Engineer: Which surface of the target does this nanobody cover?

Analyst: A mostly helical patch, bordered by strand and loop residues, on a bacterial DUF4062 domain-containing protein. Every structure and outcome here is computed from modelled complexes, not measured.

Engineer: The target sequence is MSIKKKYQVFISSTYSDLIDERAAATQCLLDNNCIPVGMEQFPASDMSQMDYIKRMLDDCDYYILILGGRYGSLDRDGVGFTEKEYDYAISKGIPVMSFVFDKPENLPAKNCESTDEMRGKFTEFRKKFAQINW

The starting nanobody, numbered sequentially rather than by an antibody scheme, is QVQLQESGGGLEQPGGSLRLSCATSGVTLSRYLLGWYRQAPGKQRELVATFSTSGYPDYADFVEGRFTISRDNAKNTVYLQMNGLRPEDTAVYYCHAVDSGRPGSPPKRYWGQGTQVTVSS

The two are predicted to dock like this:
Amino acid sequence: MSIKKKYQVFISSTYSDLIDERAAATQCLLDNNCIPVGMEQFPASDMSQMDYIKRMLDDCDYYILILGGRYGSLDRDGVGFTEKEYDYAISKGIPVMSFVFDKPENLPAKNCESTDEMRGKFTEFRKKFAQINW
Amino acid sequence: QVQLQESGGGLEQPGGSLRLSCATSGVTLSRYLLGWYRQAPGKQRELVATFSTSGYPDYADFVEGRFTISRDNAKNTVYLQMNGLRPEDTAVYYCHAVDSGRPGSPPKRYWGQGTQVTVSS
């Protein structure tokens, strides 16, 4: 009898607007004998956030994106952390699954970006994906 | 049809420089995650640099600031400027482009044929 491997799965999304979605994804992974990994586990340290994300992703077997109505927090170069996580996972050849809200314009304003600049960044990032109807 | 063609490889001395080019056709460069990978004999292909659709570059740790990836959308060309070359940089260098595609489907990946970079010891 062999011990079944537990797969590590990185959950990437904006946080405050998608708390319930992240929790549901986490529970789904646990129910399927997987190890959910995400920014919730980022320790306070002198390590940069991107260095931590890359270390975690290097050990992950799968990557899940949940894209709602927000682009999210920017790194120093004006690019969002969620986009950087996605691009890194792709660059490492990690299998990626993306869950993209079909009609983000129908989301509550609190779950969308409030400035034209940030809405523009969201729209450009979202263009990477085909829409799916919910 | 997506096509990628690398050029600019060759023989160089340690500390020297080379500029790799990747001519692309059948792609709109701004839609694709672009990258350079390398493979030395007997080793696995490894990431060197990426250039995101949003225009930010990223690099493997071993690059240590010596290489620069860039994109010229008007020429449909991706570049890798390689400075401070070392013998361990000897490898075949491949251009790579990724279309994220539909959610739930695997991304579509495209590779060039490779260009040899040799750094003498």

The first mutation puts leucine in place of Arg109 in the binder's CDR3. What happens?

Analyst: Arg109 hydrogen-bonds to the backbone of target Ile90. Predicted binding is sharply reduced, and no reliable pose emerges. Leucine's side chain cannot donate that bond, which probably anchors the loop.

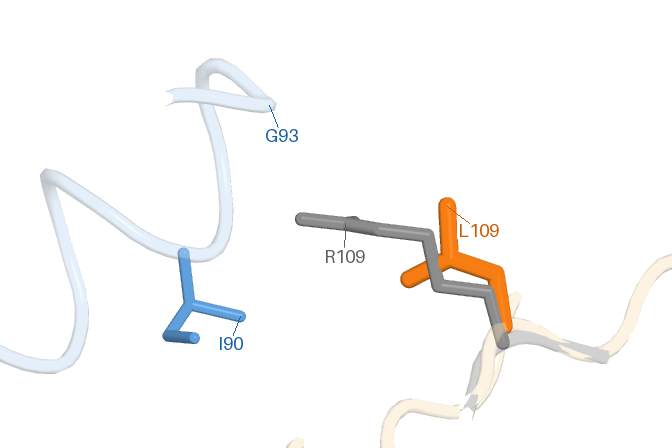
Leucine in place of Arg109, overlaid on the earlier pose near Ile90 and Gly93, with the old side chain gray, the new orange and target residues blue. Only one of the repeated predictions is pictured each time, with dashes for its possible hydrogen bonds; only those that persist from model to model count as bonds in the text.

Engineer: And tyrosine in place of Ser100, also in CDR3?

Analyst: The serine hydrogen-bonds to target Tyr86 and touches Lys128 and Phe129. The modelled interaction gets stronger, making this the current lead. Tyrosine rests against all three and hydrogen-bonds to target Asp87, so its ring likely fills this partly aromatic site better. Binder Asp99 and Pro107 also gain contacts.

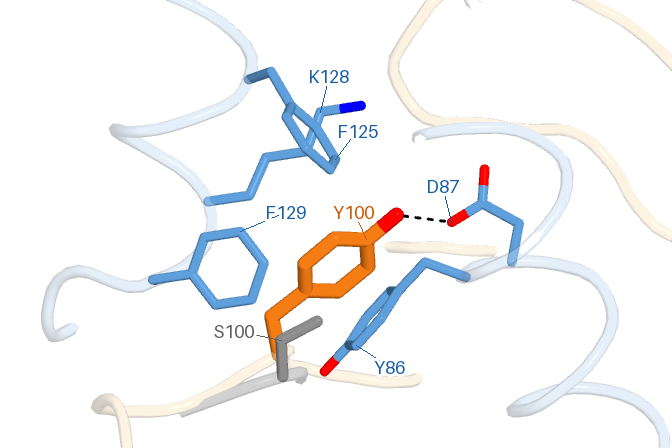
Tyrosine in place of Ser100, among target Tyr86, Asp87, Phe125, Lys128 and Phe129.

Engineer: Next door, what about glycine in place of Asp99?

Analyst: Asp99 lies against target Ile132. The calculation favors the mutation, and it carries forward. Glycine makes no lasting contact and a few contacts elsewhere disappear, but binder Tyr100 now reaches target Ile90. Added flexibility may help the ring settle.

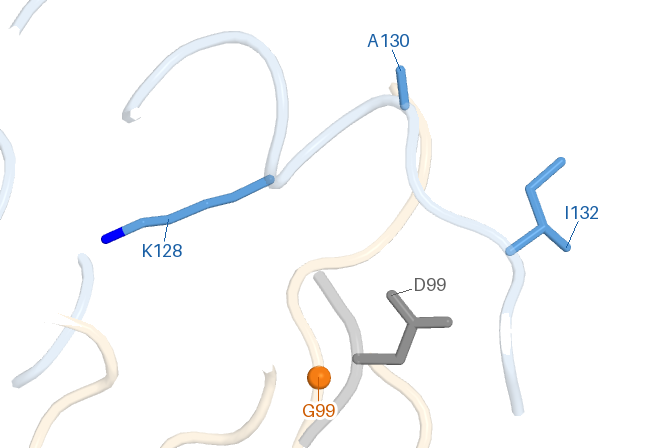
Glycine in place of Asp99, near target Lys128, Ala130 and Ile132.

Engineer: In CDR2, how does aspartate in place of Ser52 fare?

Analyst: Ser52 only grazes target Asp87. The variant scores far below the current lead, with no dependable pose. Two neighboring negative charges would plausibly repel.

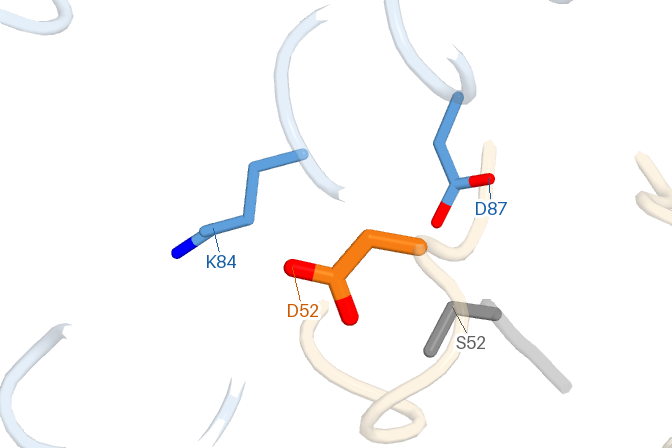
Aspartate in place of Ser52, near target Lys84 and Asp87.

Engineer: Suppose one round combines glycine in place of Ser54 with lysine in place of Pro107.

Analyst: In CDR2, Ser54 hydrogen-bonds to target Glu83 and Lys128; in CDR3, Pro107 touches target Val96. The pair is much less likely to bind, by the model. Glycine loses those bonds, lysine leans on target Ile90, and binder Tyr100 leaves Phe125 and Phe129. Either mutation could be responsible.

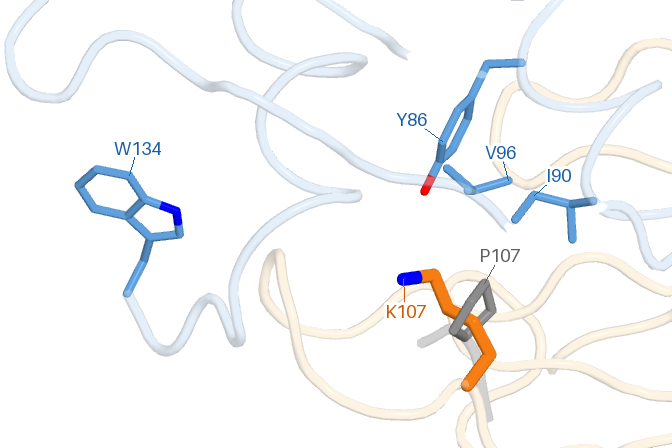
Lysine in place of Pro107, near target Tyr86, Ile90, Val96 and Trp134.

Engineer: What does proline in place of Tyr100 do?

Analyst: Tyr100 now contacts target Tyr86, Ile90, Phe125, Lys128 and Phe129, and hydrogen-bonds to Asp87. Predicted binding falls steeply, and the model cannot settle on a pose. Proline lacks the reach and the hydroxyl, and may also distort the loop.

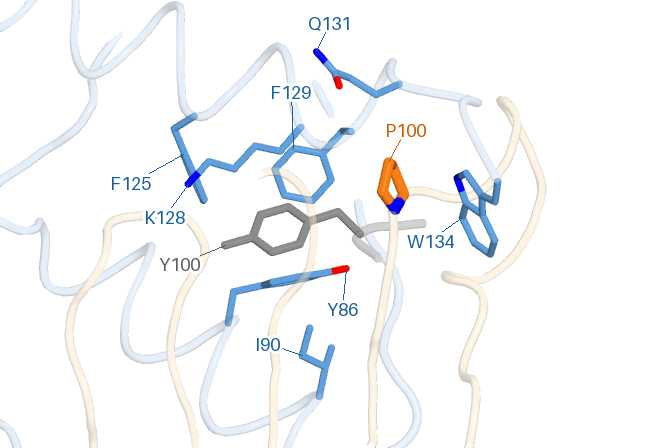
Proline in place of Tyr100, overlaid on the earlier pose near target Tyr86, Ile90, Phe125, Lys128 and Phe129.

Engineer: And lysine in place of Tyr56, in CDR2?

Analyst: That tyrosine lies across target Val79, Lys84 and Asp87, hydrogen-bonding to the last. The calculation strongly disfavors lysine and yields no trustworthy pose. A flexible chain probably cannot replace the flat ring, and its charge may repel Lys84.

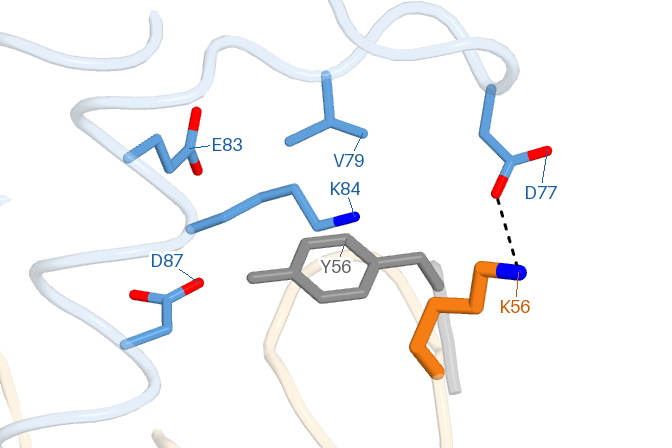
Lysine in place of Tyr56, near target Asp77, Val79, Glu83, Lys84 and Asp87.

Engineer: How about threonine in place of Pro57, together with asparagine in place of Pro107?

Analyst: Pro57, in CDR2, has no stable target contact, while Pro107 touches target Val96. Predicted binding is improved, so both join the current lead. Threonine stays clear of the target, asparagine hydrogen-bonds to target Tyr86, and binder Pro103 leaves Phe129. The new bond may help, as may a less constrained backbone, but neither mutation is isolated.

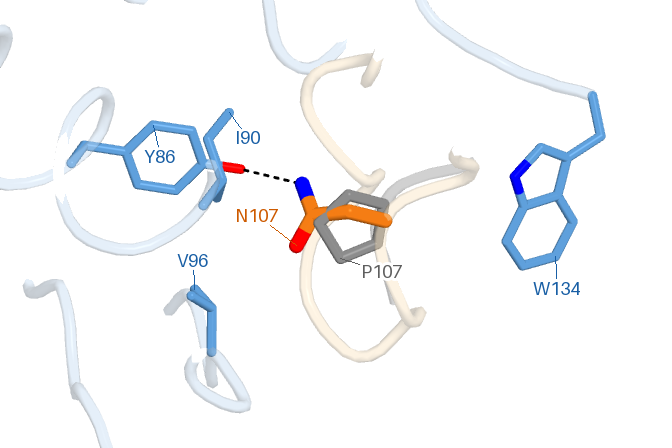
Asparagine in place of Pro107, near target Tyr86, Ile90, Val96 and Trp134.

Engineer: What about methionine in place of Tyr56?

Analyst: The tyrosine still covers target Val79, Lys84 and Asp87. The modelled interaction gets much weaker. Methionine touches Asp77 and Val79 but loses Lys84 and the bond to Asp87. Since an uncharged replacement also fares poorly, the ring and hydroxyl seem to matter.

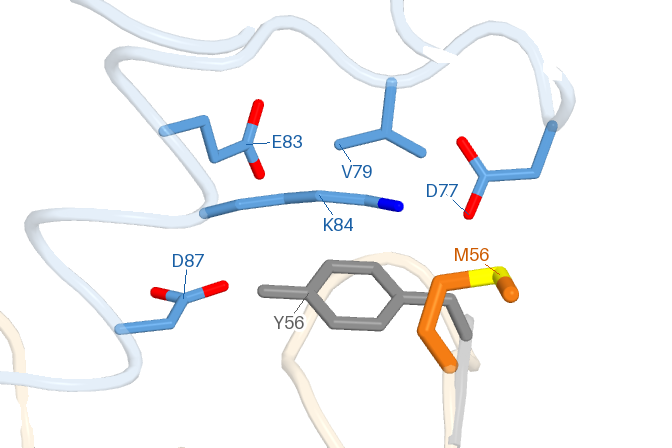
Methionine in place of Tyr56, near target Asp77, Val79, Glu83, Lys84 and Asp87.

Engineer: Take threonine in place of Tyr100, plus arginine in place of Lys108.

Analyst: Tyr100 bridges the target's Tyr86 and Phe129 regions; Lys108, also in CDR3, has no persistent contact. This pair scores well below the current lead. Threonine keeps only target Lys128, arginine gains nothing, and binder Thr53 and Ser54 lose their bonds to Lys128. The missing ring is the likelier cause, though arginine's share is unknown.

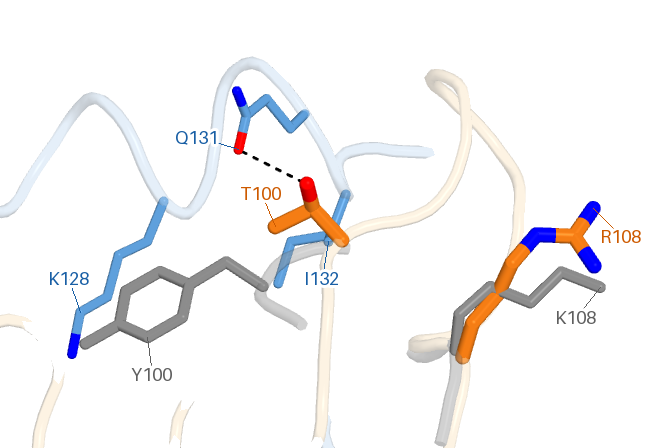
Threonine in place of Tyr100 and arginine in place of Lys108, near target Lys128, Gln131 and Ile132, with the old binder overlaid on the new pose.

Engineer: What comes of asparagine in place of Ser105, in CDR3?

Analyst: Ser105 has no regular partner on the target. Predicted binding is essentially unchanged, and the current lead stays. Asparagine finds no partner either, presumably remaining in solvent.

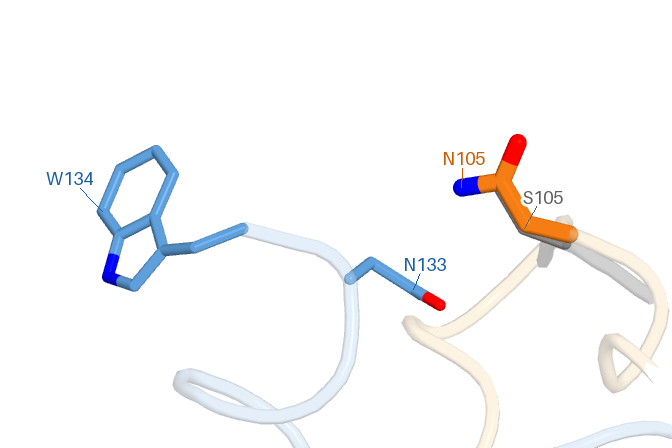
Asparagine in place of Ser105, near target Asn133 and Trp134.

Engineer: And alanine in place of Ser105?

Analyst: This removes a hydroxyl with no steady target contact. The variant scores about level and is not kept. Alanine makes no lasting contact, though binder Lys108 now touches target Asn133. The position appears tolerant of small residues.

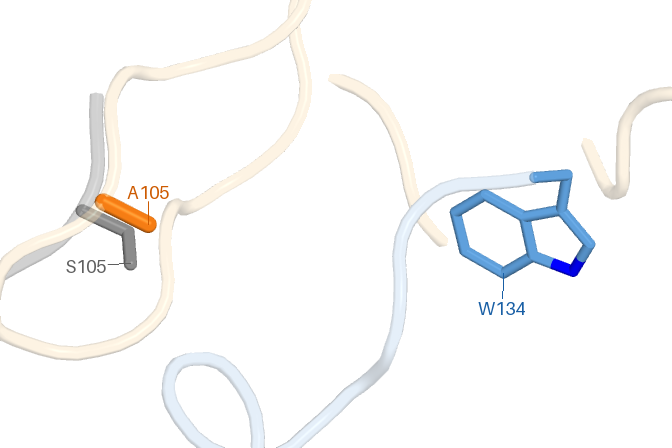
Alanine in place of Ser105, near target Trp134.

Engineer: Nearby in CDR3, what about tyrosine in place of Arg102?

Analyst: Arg102 just brushes target Phe129. The mutation is disfavored by the calculation. The new ring meets target Gln131, but binder Tyr100 loses Ile90, suggesting that an edge contact comes at the expense of a central one.

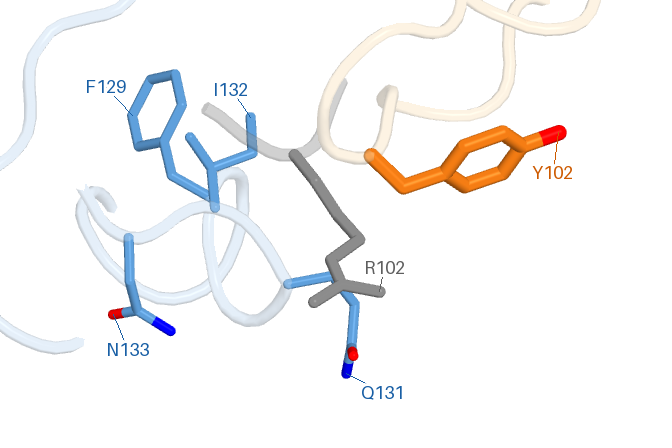
Tyrosine in place of Arg102, near target Phe129, Gln131, Ile132 and Asn133.

Engineer: How does alanine in place of Tyr100 compare?

Analyst: The tyrosine spans target Tyr86, Ile90, Phe125, Lys128 and Phe129 and bonds to Asp87. With alanine, the design is far less likely to bind, by the model. Only the Phe129 contact remains, the pose shifts, and binder Ser54 and Pro103 lose contacts. The ring apparently helps position the whole nanobody.

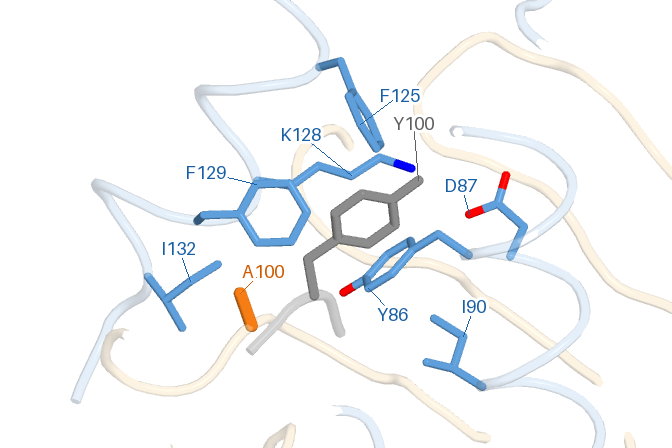
Alanine in place of Tyr100, near target Tyr86, Asp87, Ile90, Phe125, Lys128 and Phe129.

Engineer: And leucine in place of Arg102?

Analyst: The arginine, again, makes only glancing contact with target Phe129. Predicted binding is greatly reduced. Leucine settles against target Ala130 and Ile132, while binder Tyr100 loses Phe125 and Phe129, and Ser54 its bond to Lys128. Both replacements here may pull the loop out of position.

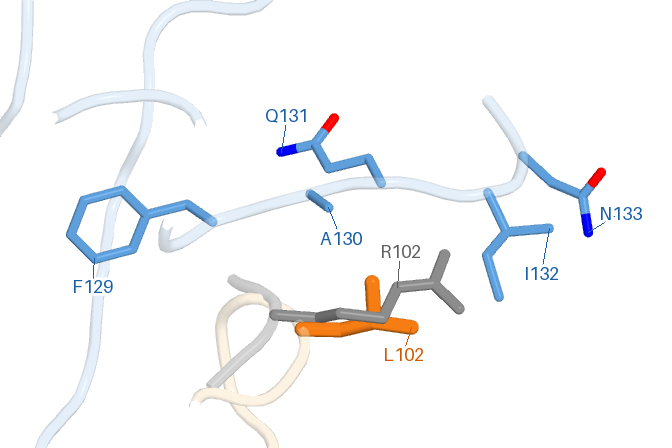
Leucine in place of Arg102, near target Phe129, Ala130, Gln131 and Ile132.

Engineer: What about asparagine in place of Leu33, with tyrosine in place of Ser54?

Analyst: Leu33, in CDR1, rests on target Asp87, Ile90 and Ser91; Ser54 bonds to target Glu83 and Lys128. The modelled interaction gets far weaker. Asparagine keeps leucine's contacts and adds a bond to Asp87. Tyr54 moves onto target Val79, Lys84 and Asp87, while binder Tyr56 loses Val79, Lys84 and its hydrogen bond. The two rings may compete, although neither mutation can be blamed alone.

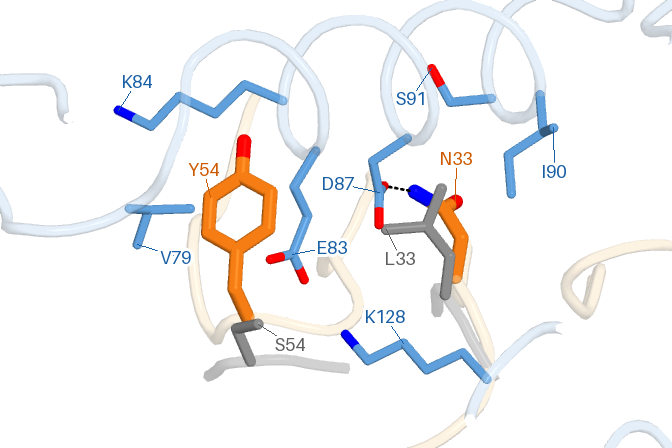
Asparagine in place of Leu33 and tyrosine in place of Ser54, near target Val79, Glu83, Lys84, Asp87, Ile90, Ser91 and Lys128.

Engineer: Which design comes out best overall?

Analyst: The one carrying Thr57, Gly99, Tyr100 and Asn107. It scores far above the start, with a confidently predicted interface. Its sequence is QVQLQESGGGLEQPGGSLRLSCATSGVTLSRYLLGWYRQAPGKQRELVATFSTSGYTDYADFVEGRFTISRDNAKNTVYLQMNGLRPEDTAVYYCHAVGYGRPGSPNKRYWGQGTQVTVSS

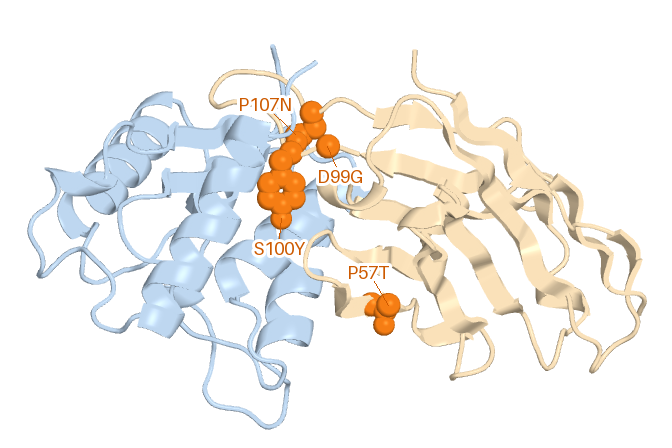
The final complex, with the target pale blue, the binder pale orange and side chains that differ from the start as orange spheres.

Engineer: So what does this target want from a binder?

Analyst: The predictions favor two tyrosines, both hydrogen-bonding to target Asp87. Binder Tyr100 fills the site formed by Tyr86, Ile90, Phe125, Lys128 and Phe129, while binder Tyr56 covers Val79 and Lys84. They also favor Arg109, bonded to the target's Ile90 backbone, a flexible Gly99, and Thr57 with Asn107 as a pair.

Around these, the best model keeps nonpolar Leu33 and Val98 on target Ile90, and Pro103 on target Val100. Binder Thr53 and Ser54 offer small hydroxyl side chains to target Lys128, with Ser54 also reaching Glu83. Framework Tyr37 bonds to the target's Ser91 backbone, and binder Asp58 forms a salt bridge with target Lys54. Binder position 105 shows little preference.

The calculations argue against replacing either tyrosine with a nonaromatic residue, putting a negative charge at binder position 52, or trading Arg102 for hydrophobic bulk that gains edge contacts while loosening Tyr100.